The target is the thiamine biosynthesis protein ThiS from Anaplasma ovis: MKDVIDIKINGEKREIPAGSSLQHAVKEYECSAPFAVTVNNVLVTKAQYSEYALRSGDVVDIVYPMQGG

The starting binder is an antibody Fv, with heavy chain HC and light chain LC each numbered sequentially from its own first residue: VH: EVQLVESGAEVKKPGSSVKVSCMASGGSFSNSAYSWVRQAPGQGLEWMGGIIPKLGLINYAQKFQGRVTITADASTSTVYMELSSLRSEDTAVYYCARQELRYGSDPNSEVKVVWGQGTTVTVSS VL: QSALTQPASLSGSPGQSITISCSGSSSNIGGDYSVSWYQQHPGKAPKLIIYDVSKRPSGVSDRLSGSKSGTTASLTISGLQAEDEADYYCSSVDESFRAVFGGGTKLTVL

Folding the sequences together gives this model.
Amino acid sequence: MKDVIDIKINGEKREIPAGSSLQHAVKEYECSAPFAVTVNNVLVTKAQYSEYALRSGDVVDIVYPMQGG
Amino acid sequence: EVQLVESGAEVKKPGSSVKVSCMASGGSFSNSAYSWVRQAPGQGLEWMGGIIPKLGLINYAQKFQGRVTITADASTSTVYMELSSLRSEDTAVYYCARQELRYGSDPNSEVKVVWGQGTTVTVSS
Amino acid sequence: QSALTQPASLSGSPGQSITISCSGSSSNIGGDYSVSWYQQHPGKAPKLIIYDVSKRPSGVSDRLSGSKSGTTASLTISGLQAEDEADYYCSSVDESFRAVFGGGTKLTVL
Repeated sequence: MKDVIDIKINGEKREIPAGSSLQHAVKEYECSAPFAVTVNNVLVTKAQYSEYALRSGDVVDIVYPMQGG
Repeated sequence: EVQLVESGAEVKKPGSSVKVSCMASGGSFSNSAYSWVRQAPGQGLEWMGGIIPKLGLINYAQKFQGRVTITADASTSTVYMELSSLRSEDTAVYYCARQELRYGSDPNSEVKVVWGQGTTVTVSS
Repeated sequence: QSALTQPASLSGSPGQSITISCSGSSSNIGGDYSVSWYQQHPGKAPKLIIYDVSKRPSGVSDRLSGSKSGTTASLTISGLQAEDEADYYCSSVDESFRAVFGGGTKLTVL
């Protein structure tokens, strides 16, 4: 049996396997660089994606940063 | 059409503070990223910090950490930059800039960056 | 002292091509992060001319192109014209949303 958690990515509900990392969610969202990622309004750096364990109710925003200005 | 209008020129004494405003019109105020960029006379562009009101995300350049405060007021569609402990080397034109947030699912959307007209701040004794 | 290094000045003749370099590091240009270029004429606010390494906003001439290789970004201006005489800044953003500008390049068209 596969347990799932409910998260939001860019305002849209997603079901992902329990124990999924942020890196897993970002890869499945089909986003291209450049982008920045926040979880519950806290920036998560790319180096942290694989170790960031998502929890049910997490709100993920994947955005492009300000273009140098 | 999107516009940014900054507050007027300021003359300040060393050791004081200045607060520059940047009023946005057009587009979605909260769904944008705002930056403050300054330029001393004859010098290059220097990023001071930025704010994304929708995400509650505020970042400052290391050089200005502890002296700069950036805030946003959605009810007036205005972003502020306050620089404290002013020195003569803070004499510069202070620009605000705005870009609508781009979400990763559509990286091909066109980018527009809108600049304020610049606010001259002169720090003299 | 900028984390992005540009030549302080360059010059070219009308009709020639020139390339302005912007050398950074693996934490900015060398990563998966945006690179932008701005043009600034005297007394004016900067204008975005290149974003996402190589894309042009509408209204920017196709004589301007951007690229990057490793930790170095490049802006190329072909068919130099008098209006290209300006200051040019590269910019990049790191994973923490901190931006940095290059020191700027004054381009003179002779």

Every structure and every binding effect described here was computed, and none was measured in the laboratory.

The first variant carried the replacement P107L in HC, with the starting design as the parent. For P107L, predicted binding to the target was steady. Position 107 lies in CDR-H3, where the parent's proline rested against target Y64. The new leucine touched the same tyrosine, while neighboring HC R102 lost its side-chain contact there. One nonpolar side chain had replaced another on the same aromatic neighbor, which may be why little changed. The parent stayed as it was.

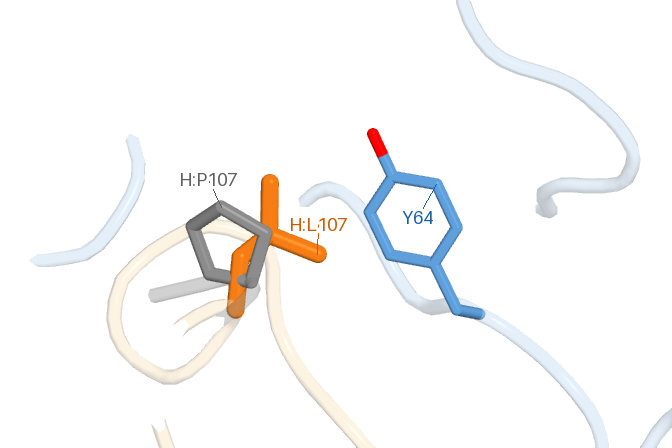
HC P107L beside target Y64, with the old side chain in gray, the new one in orange and the target in blue; the old binder is laid onto the new pose. Only one of the repeated predictions is pictured each time, with dashes for its possible hydrogen bonds; the text counts only contacts that most of the models share.

The next variant paired Y103S in CDR-H3 of HC with D52H in CDR-L2 of LC. Within the binder, the combined change decreased its predicted affinity for the target. In the parent, HC Y103 lay against target N10 and V63, and the side chain of LC D52 hydrogen-bonded to target Q67. The variant had no reliably modelled pose, so its new contacts cannot be read. Serine is much smaller than tyrosine and could hardly cover the same surface, which may have contributed, but the two replacements were never separated. Neither was kept.

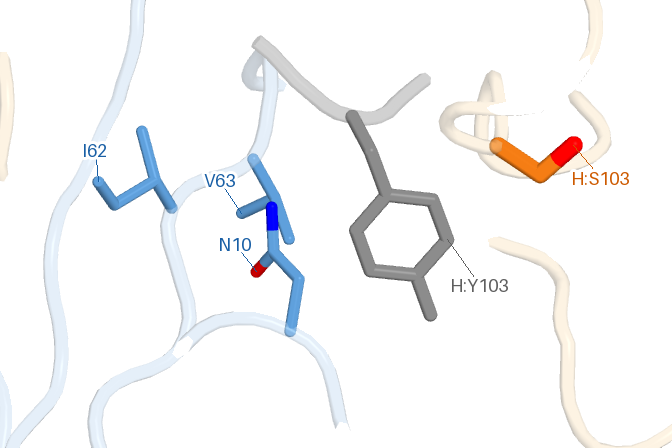
HC Y103S near target N10, I62 and V63, with the variant laid onto the earlier design's pose.

In LC, D32W then replaced an acidic residue of CDR-L1 with a large aromatic one. What D32W did, basically, was leave predicted binding as it was. The parent's aspartate formed a salt bridge with target K46. Tryptophan, which has no charge, gave that up but lay across target P34, F35 and K46, and the backbone of LC D52 gained a hydrogen bond to target Q67. Broad contact probably made up for the lost charge pairing. The parent kept its aspartate.

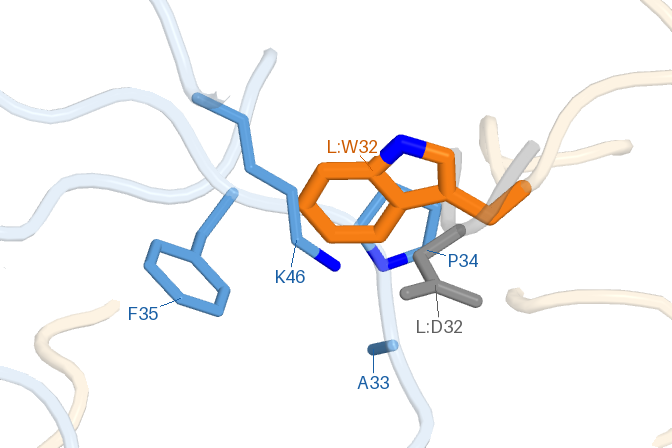
LC D32W with target residues A33, P34, F35 and K46.

V113L, near the end of CDR-H3 in HC, added a little bulk to a side chain that had no lasting contact with the target. The predicted binding outcome for V113L, with the parent as the point of comparison, was a wash. The leucine only grazed target M66 and Q67. Around it, HC S35 reached M66, and the side chains of HC W47 and LC Y38 hydrogen-bonded to the backbone of target G68, while HC Q99 and V111 lost their contacts with Q67. These gains and losses may have offset one another. The replacement was not carried forward.

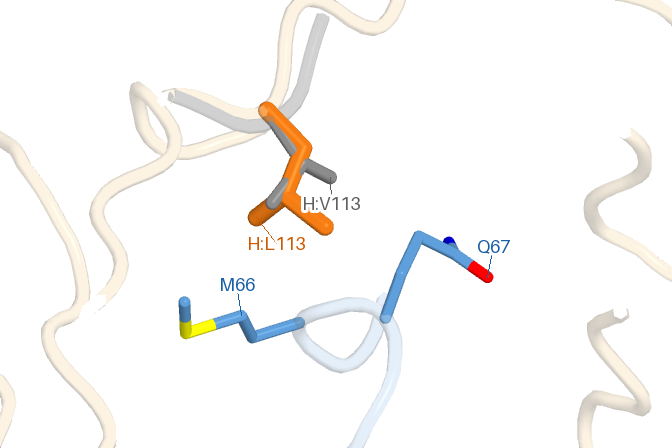
HC V113L with target residues M66 and Q67.

R102P changed the middle of CDR-H3 in HC. When R102P was applied, contact with the target was predicted to weaken. In the parent, R102 paired backbone to backbone with target Y64 and also rested its side chain on that residue. No dependable pose emerged for the variant, so the fate of those contacts is unknown. Proline stiffens the backbone and limits its hydrogen bonding, a plausible reason for the loss at a position that relied on a backbone pairing. Arginine was retained.

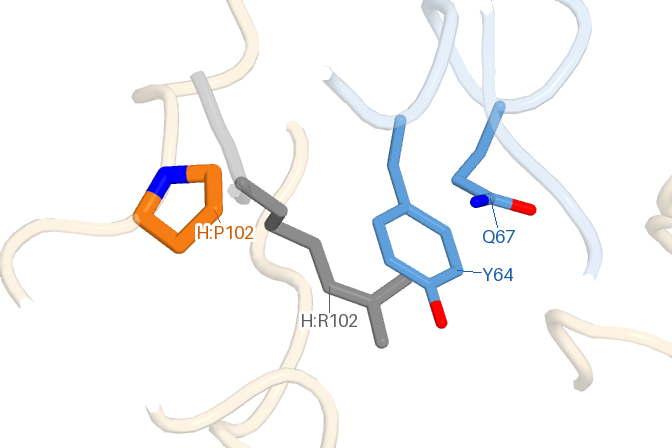
HC R102P near target Y64 and Q67, with the variant laid onto the earlier design's pose.

Q99G stripped the side chain from another CDR-H3 position in HC. For Q99G, predicted binding to the target was lower. The parent's glutamine lay against target M66 and Q67, and its side chain hydrogen-bonded to the backbone of Q67. Glycine has no side chain with which to do either, and that is the likeliest reason for the drop, although the variant's pose was too uncertain to confirm it. The parent kept Q99.

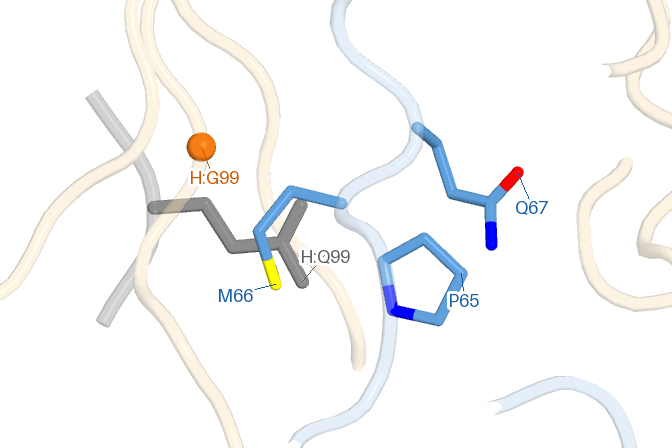
HC Q99G with target residues P65, M66 and Q67.

A paired variant followed in LC: S34P in CDR-L1 and Y51F in the framework. Within the binder, this double change did not alter its predicted affinity for the target. The parent's S34 side chain hydrogen-bonded to target Q67, whereas the new proline sat against target P65. At position 51, tyrosine and phenylalanine both lay against Q67. The backbone of LC D52 also gained a hydrogen bond to Q67. New nonpolar contact at 34 and the extra bond may have balanced the lost one, but the pair cannot show what each replacement did. Both were set aside.

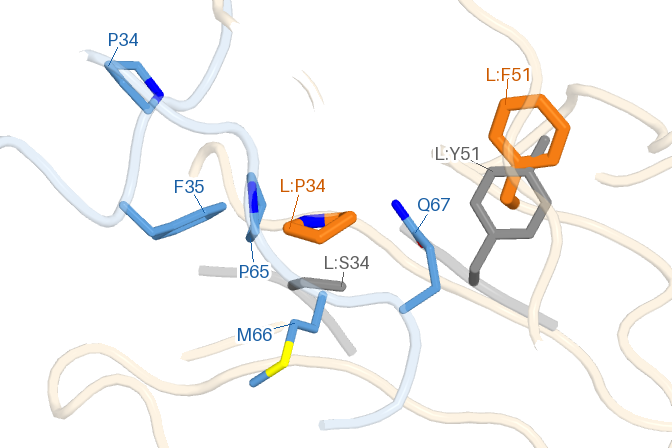
LC S34P and Y51F with target residues P34, F35, P65, M66 and Q67.

F97L, in CDR-L3 of LC, exchanged an aromatic side chain for a smaller nonpolar one. What F97L did, basically, was leave predicted binding as it was. This was surprising from the contacts alone: the parent's phenylalanine touched target A36, L43 and P65, while the leucine held no lasting contact with the target. Nothing else in the modelled interface explains how the loss was absorbed. The parent kept phenylalanine.

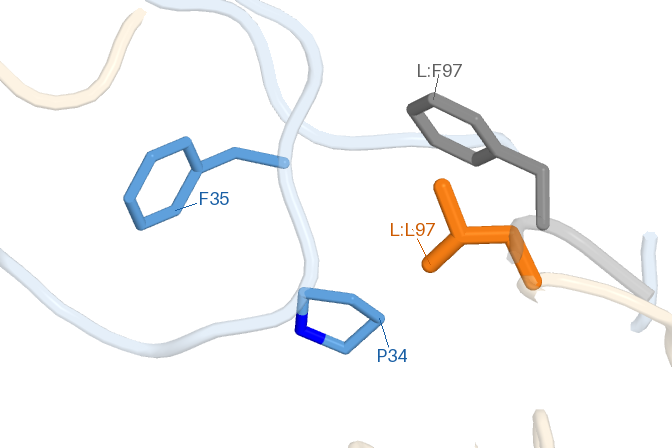
LC F97L near target P34 and F35, with the old binder laid onto the new pose.

Y51F was then tried in LC by itself. The predicted binding outcome for Y51F, with the parent as the point of comparison, was a wash. Both aromatic rings rested on target Q67, and the two side chains differ only by a hydroxyl group. That hydroxyl made no hydrogen bond to the target in the parent, so its removal probably cost little. Nearby, HC S35 gained contact with target M66 while HC V111 lost contact with Q67. Tyrosine remained in the parent.

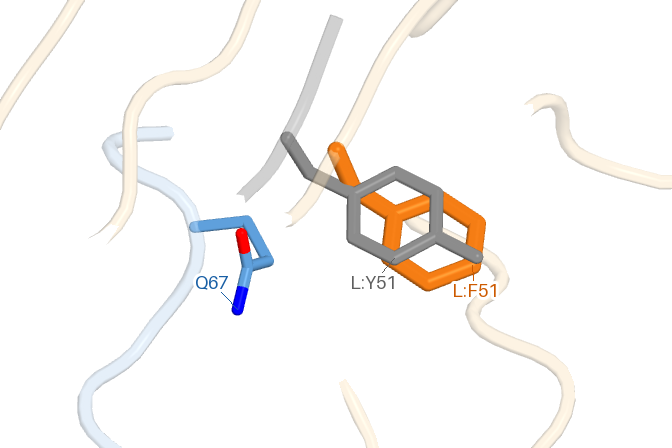
LC Y51F with target residue Q67.

Two acidic LC residues were replaced together in the next variant: D52I in CDR-L2 and E95L in CDR-L3. When D52I and E95L were applied, contact with the target was predicted to strengthen. The parent's D52 side chain hydrogen-bonded to target Q67, and E95 made only light contact with T45 and K46. In the shifted pose, I52 lay against M66, while L95 lightly touched P34, F35, A36, L43 and P65. Nonpolar side chains plausibly suit these largely nonpolar surroundings better than acids do, though the share owed to each replacement is unknown. Both were carried forward, making this variant the new parent.

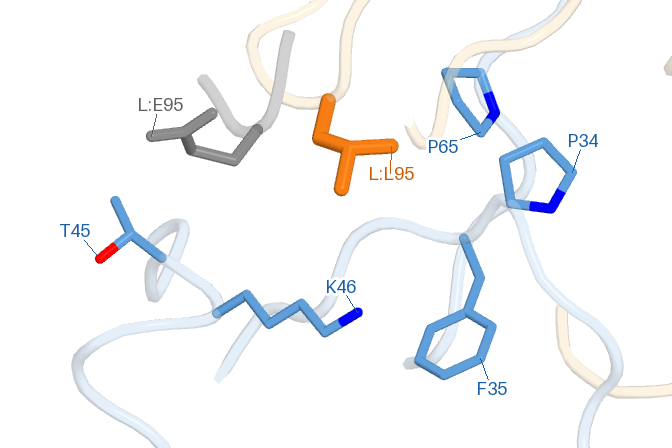
LC E95L with target residues P34, F35, T45, K46 and P65.

From that parent, L95M and F97L were introduced together in CDR-L3 of LC. For L95M with F97L, predicted binding to the target was far lower. In the new parent, F97 touched target A36, V63, P65 and G69 and paired backbone to backbone with G69, while L95 made its light nonpolar contacts. The variant's pose was not reliable enough to show what replaced them. Less aromatic surface at 97 may have mattered more in this shifted pose, but F97L alone had been neutral in the original one, and L95M was not tested separately. The parent was unchanged.

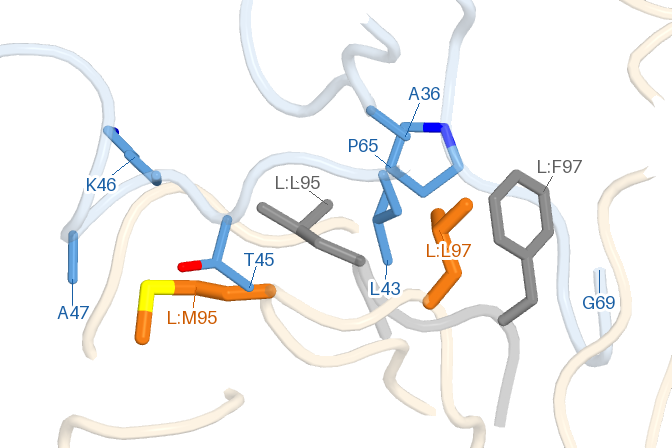
LC F97L and L95M with target residues A36, L43, T45, K46, A47, P65 and G69.

G104L placed a nonpolar side chain in CDR-H3 of HC where there had been none. Within the binder, the G104L change increased its predicted affinity for the target. The parent's glycine used only its backbone, bonding to the backbone of target I62 and to Y64. Leucine kept the I62 pairing and added contact with Y29, S32, F35, I62 and Y64. Filling this mostly nonpolar surface probably outweighed the contacts lost elsewhere, including a backbone pairing between HC I51 and target G69. G104L joined D52I and E95L in the new parent.

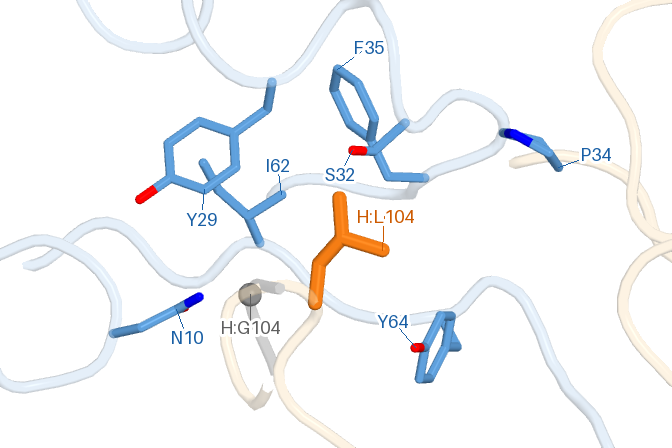
HC G104L with target residues N10, Y29, S32, P34, F35, I62 and Y64.

P107F returned to the CDR-H3 position of HC where leucine had been tried. What P107F did, basically, was boost predicted binding. In the current parent, P107 no longer held a lasting contact with the target; phenylalanine lightly touched Y64. HC L101 gained contact with V63, but HC Y103 lost N10, and L104 lost S32 and F35. An aromatic ring beside a tyrosine may be favorable, yet so light a touch does not fully account for the gain. P107F was added to the parent.

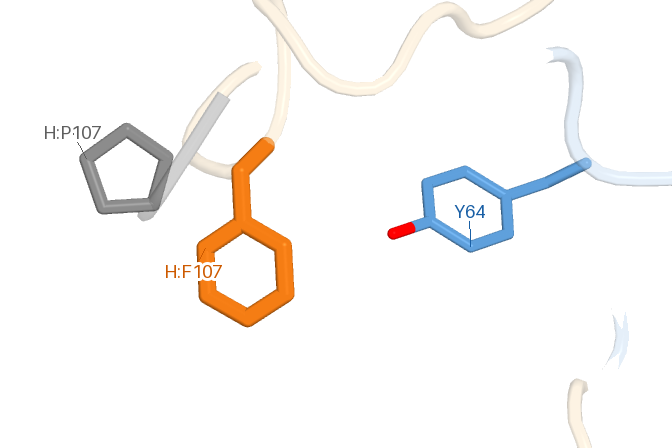
HC P107F near target Y64, with the old binder laid onto the new pose.

L55A shortened a nonpolar side chain in CDR-H2 of HC. The predicted binding outcome for L55A, with the parent as the point of comparison, was a loss. Leucine had covered target T38 and N41; alanine only brushed N41. HC Y103 gained contact with N10 and a side-chain hydrogen bond to D61, but contacts with V63 from HC L101, HC Y103 and LC F97 disappeared. The smaller side chain probably left too little contact at the edge of the interface. L55 was retained.

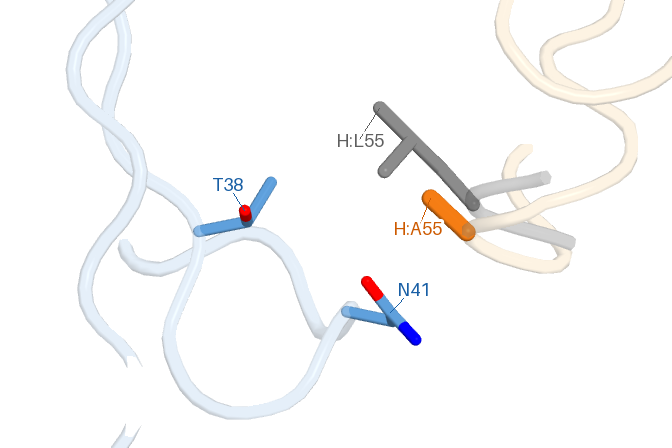
HC L55A with target residues T38 and N41.

G50Y, also in CDR-H2 of HC, put a large aromatic side chain in place of glycine. When G50Y was applied, contact with the target was predicted to weaken greatly. The parent's glycine lay lightly against target G69. Tyrosine reached M66, but the pose shifted: the side chain of HC S35 lost its hydrogen bond to the backbone of G68, K54 lost N41, and L55 moved off T38 and onto D61. The added bulk probably did not fit without disturbing its neighbors. The parent kept glycine.

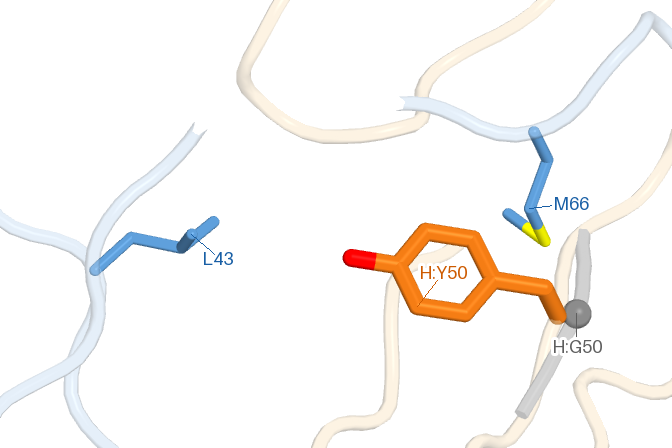
HC G50Y near target L43 and M66, with the old binder laid onto the new pose.

The best design overall was therefore the parent carrying D52I and E95L in LC and G104L and P107F in HC, with predicted binding far better than the start and a modelled interface of moderate confidence: VH: EVQLVESGAEVKKPGSSVKVSCMASGGSFSNSAYSWVRQAPGQGLEWMGGIIPKLGLINYAQKFQGRVTITADASTSTVYMELSSLRSEDTAVYYCARQELRYLSDFNSEVKVVWGQGTTVTVSS VL: QSALTQPASLSGSPGQSITISCSGSSSNIGGDYSVSWYQQHPGKAPKLIIYIVSKRPSGVSDRLSGSKSGTTASLTISGLQAEDEADYYCSSVDLSFRAVFGGGTKLTVL

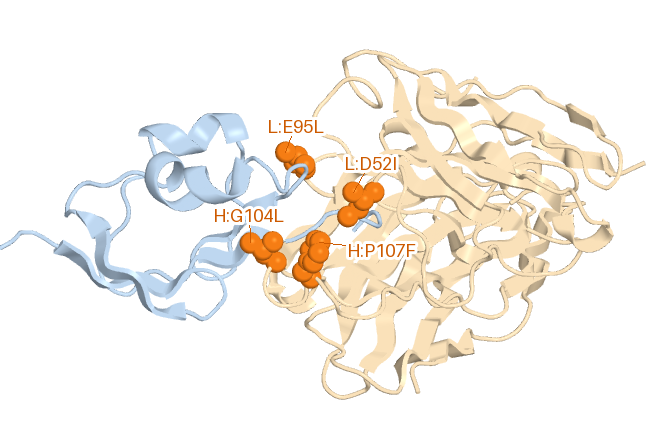
The whole final complex, with the target in pale blue, the binder in pale orange and the side chains that differ from the start as orange spheres.

The predictions favor a binder that meets this target with nonpolar side chains around a framework of backbone hydrogen bonds. In CDR-H3 of HC, leucine at 104 suits the surface formed by target Y29, I62 and Y64, and phenylalanine at 107 is favored over proline, though its contacts only partly explain why. Position 102 pairs with the backbone of Y64 and should not be proline. Position 99 needs a side chain that can reach M66 and Q67, as glutamine does, so glycine is best avoided. Keeping tyrosine at 103 is prudent, but its replacement was tested only alongside another.

In CDR-H2, position 55 favors leucine over alanine for covering T38 and N41, while position 50 favors glycine over bulky tyrosine. In LC, isoleucine at 52 and leucine at 95 are favored as a pair over the original acids. Phenylalanine at 97 is the cautious choice: leucine there was tolerated alone at first, but was part of a far weaker pair later. Some positions look forgiving: LC 51 accepts either tyrosine or phenylalanine, and LC 32 accepted either a charge facing K46 or a broad aromatic surface, at least in the starting design.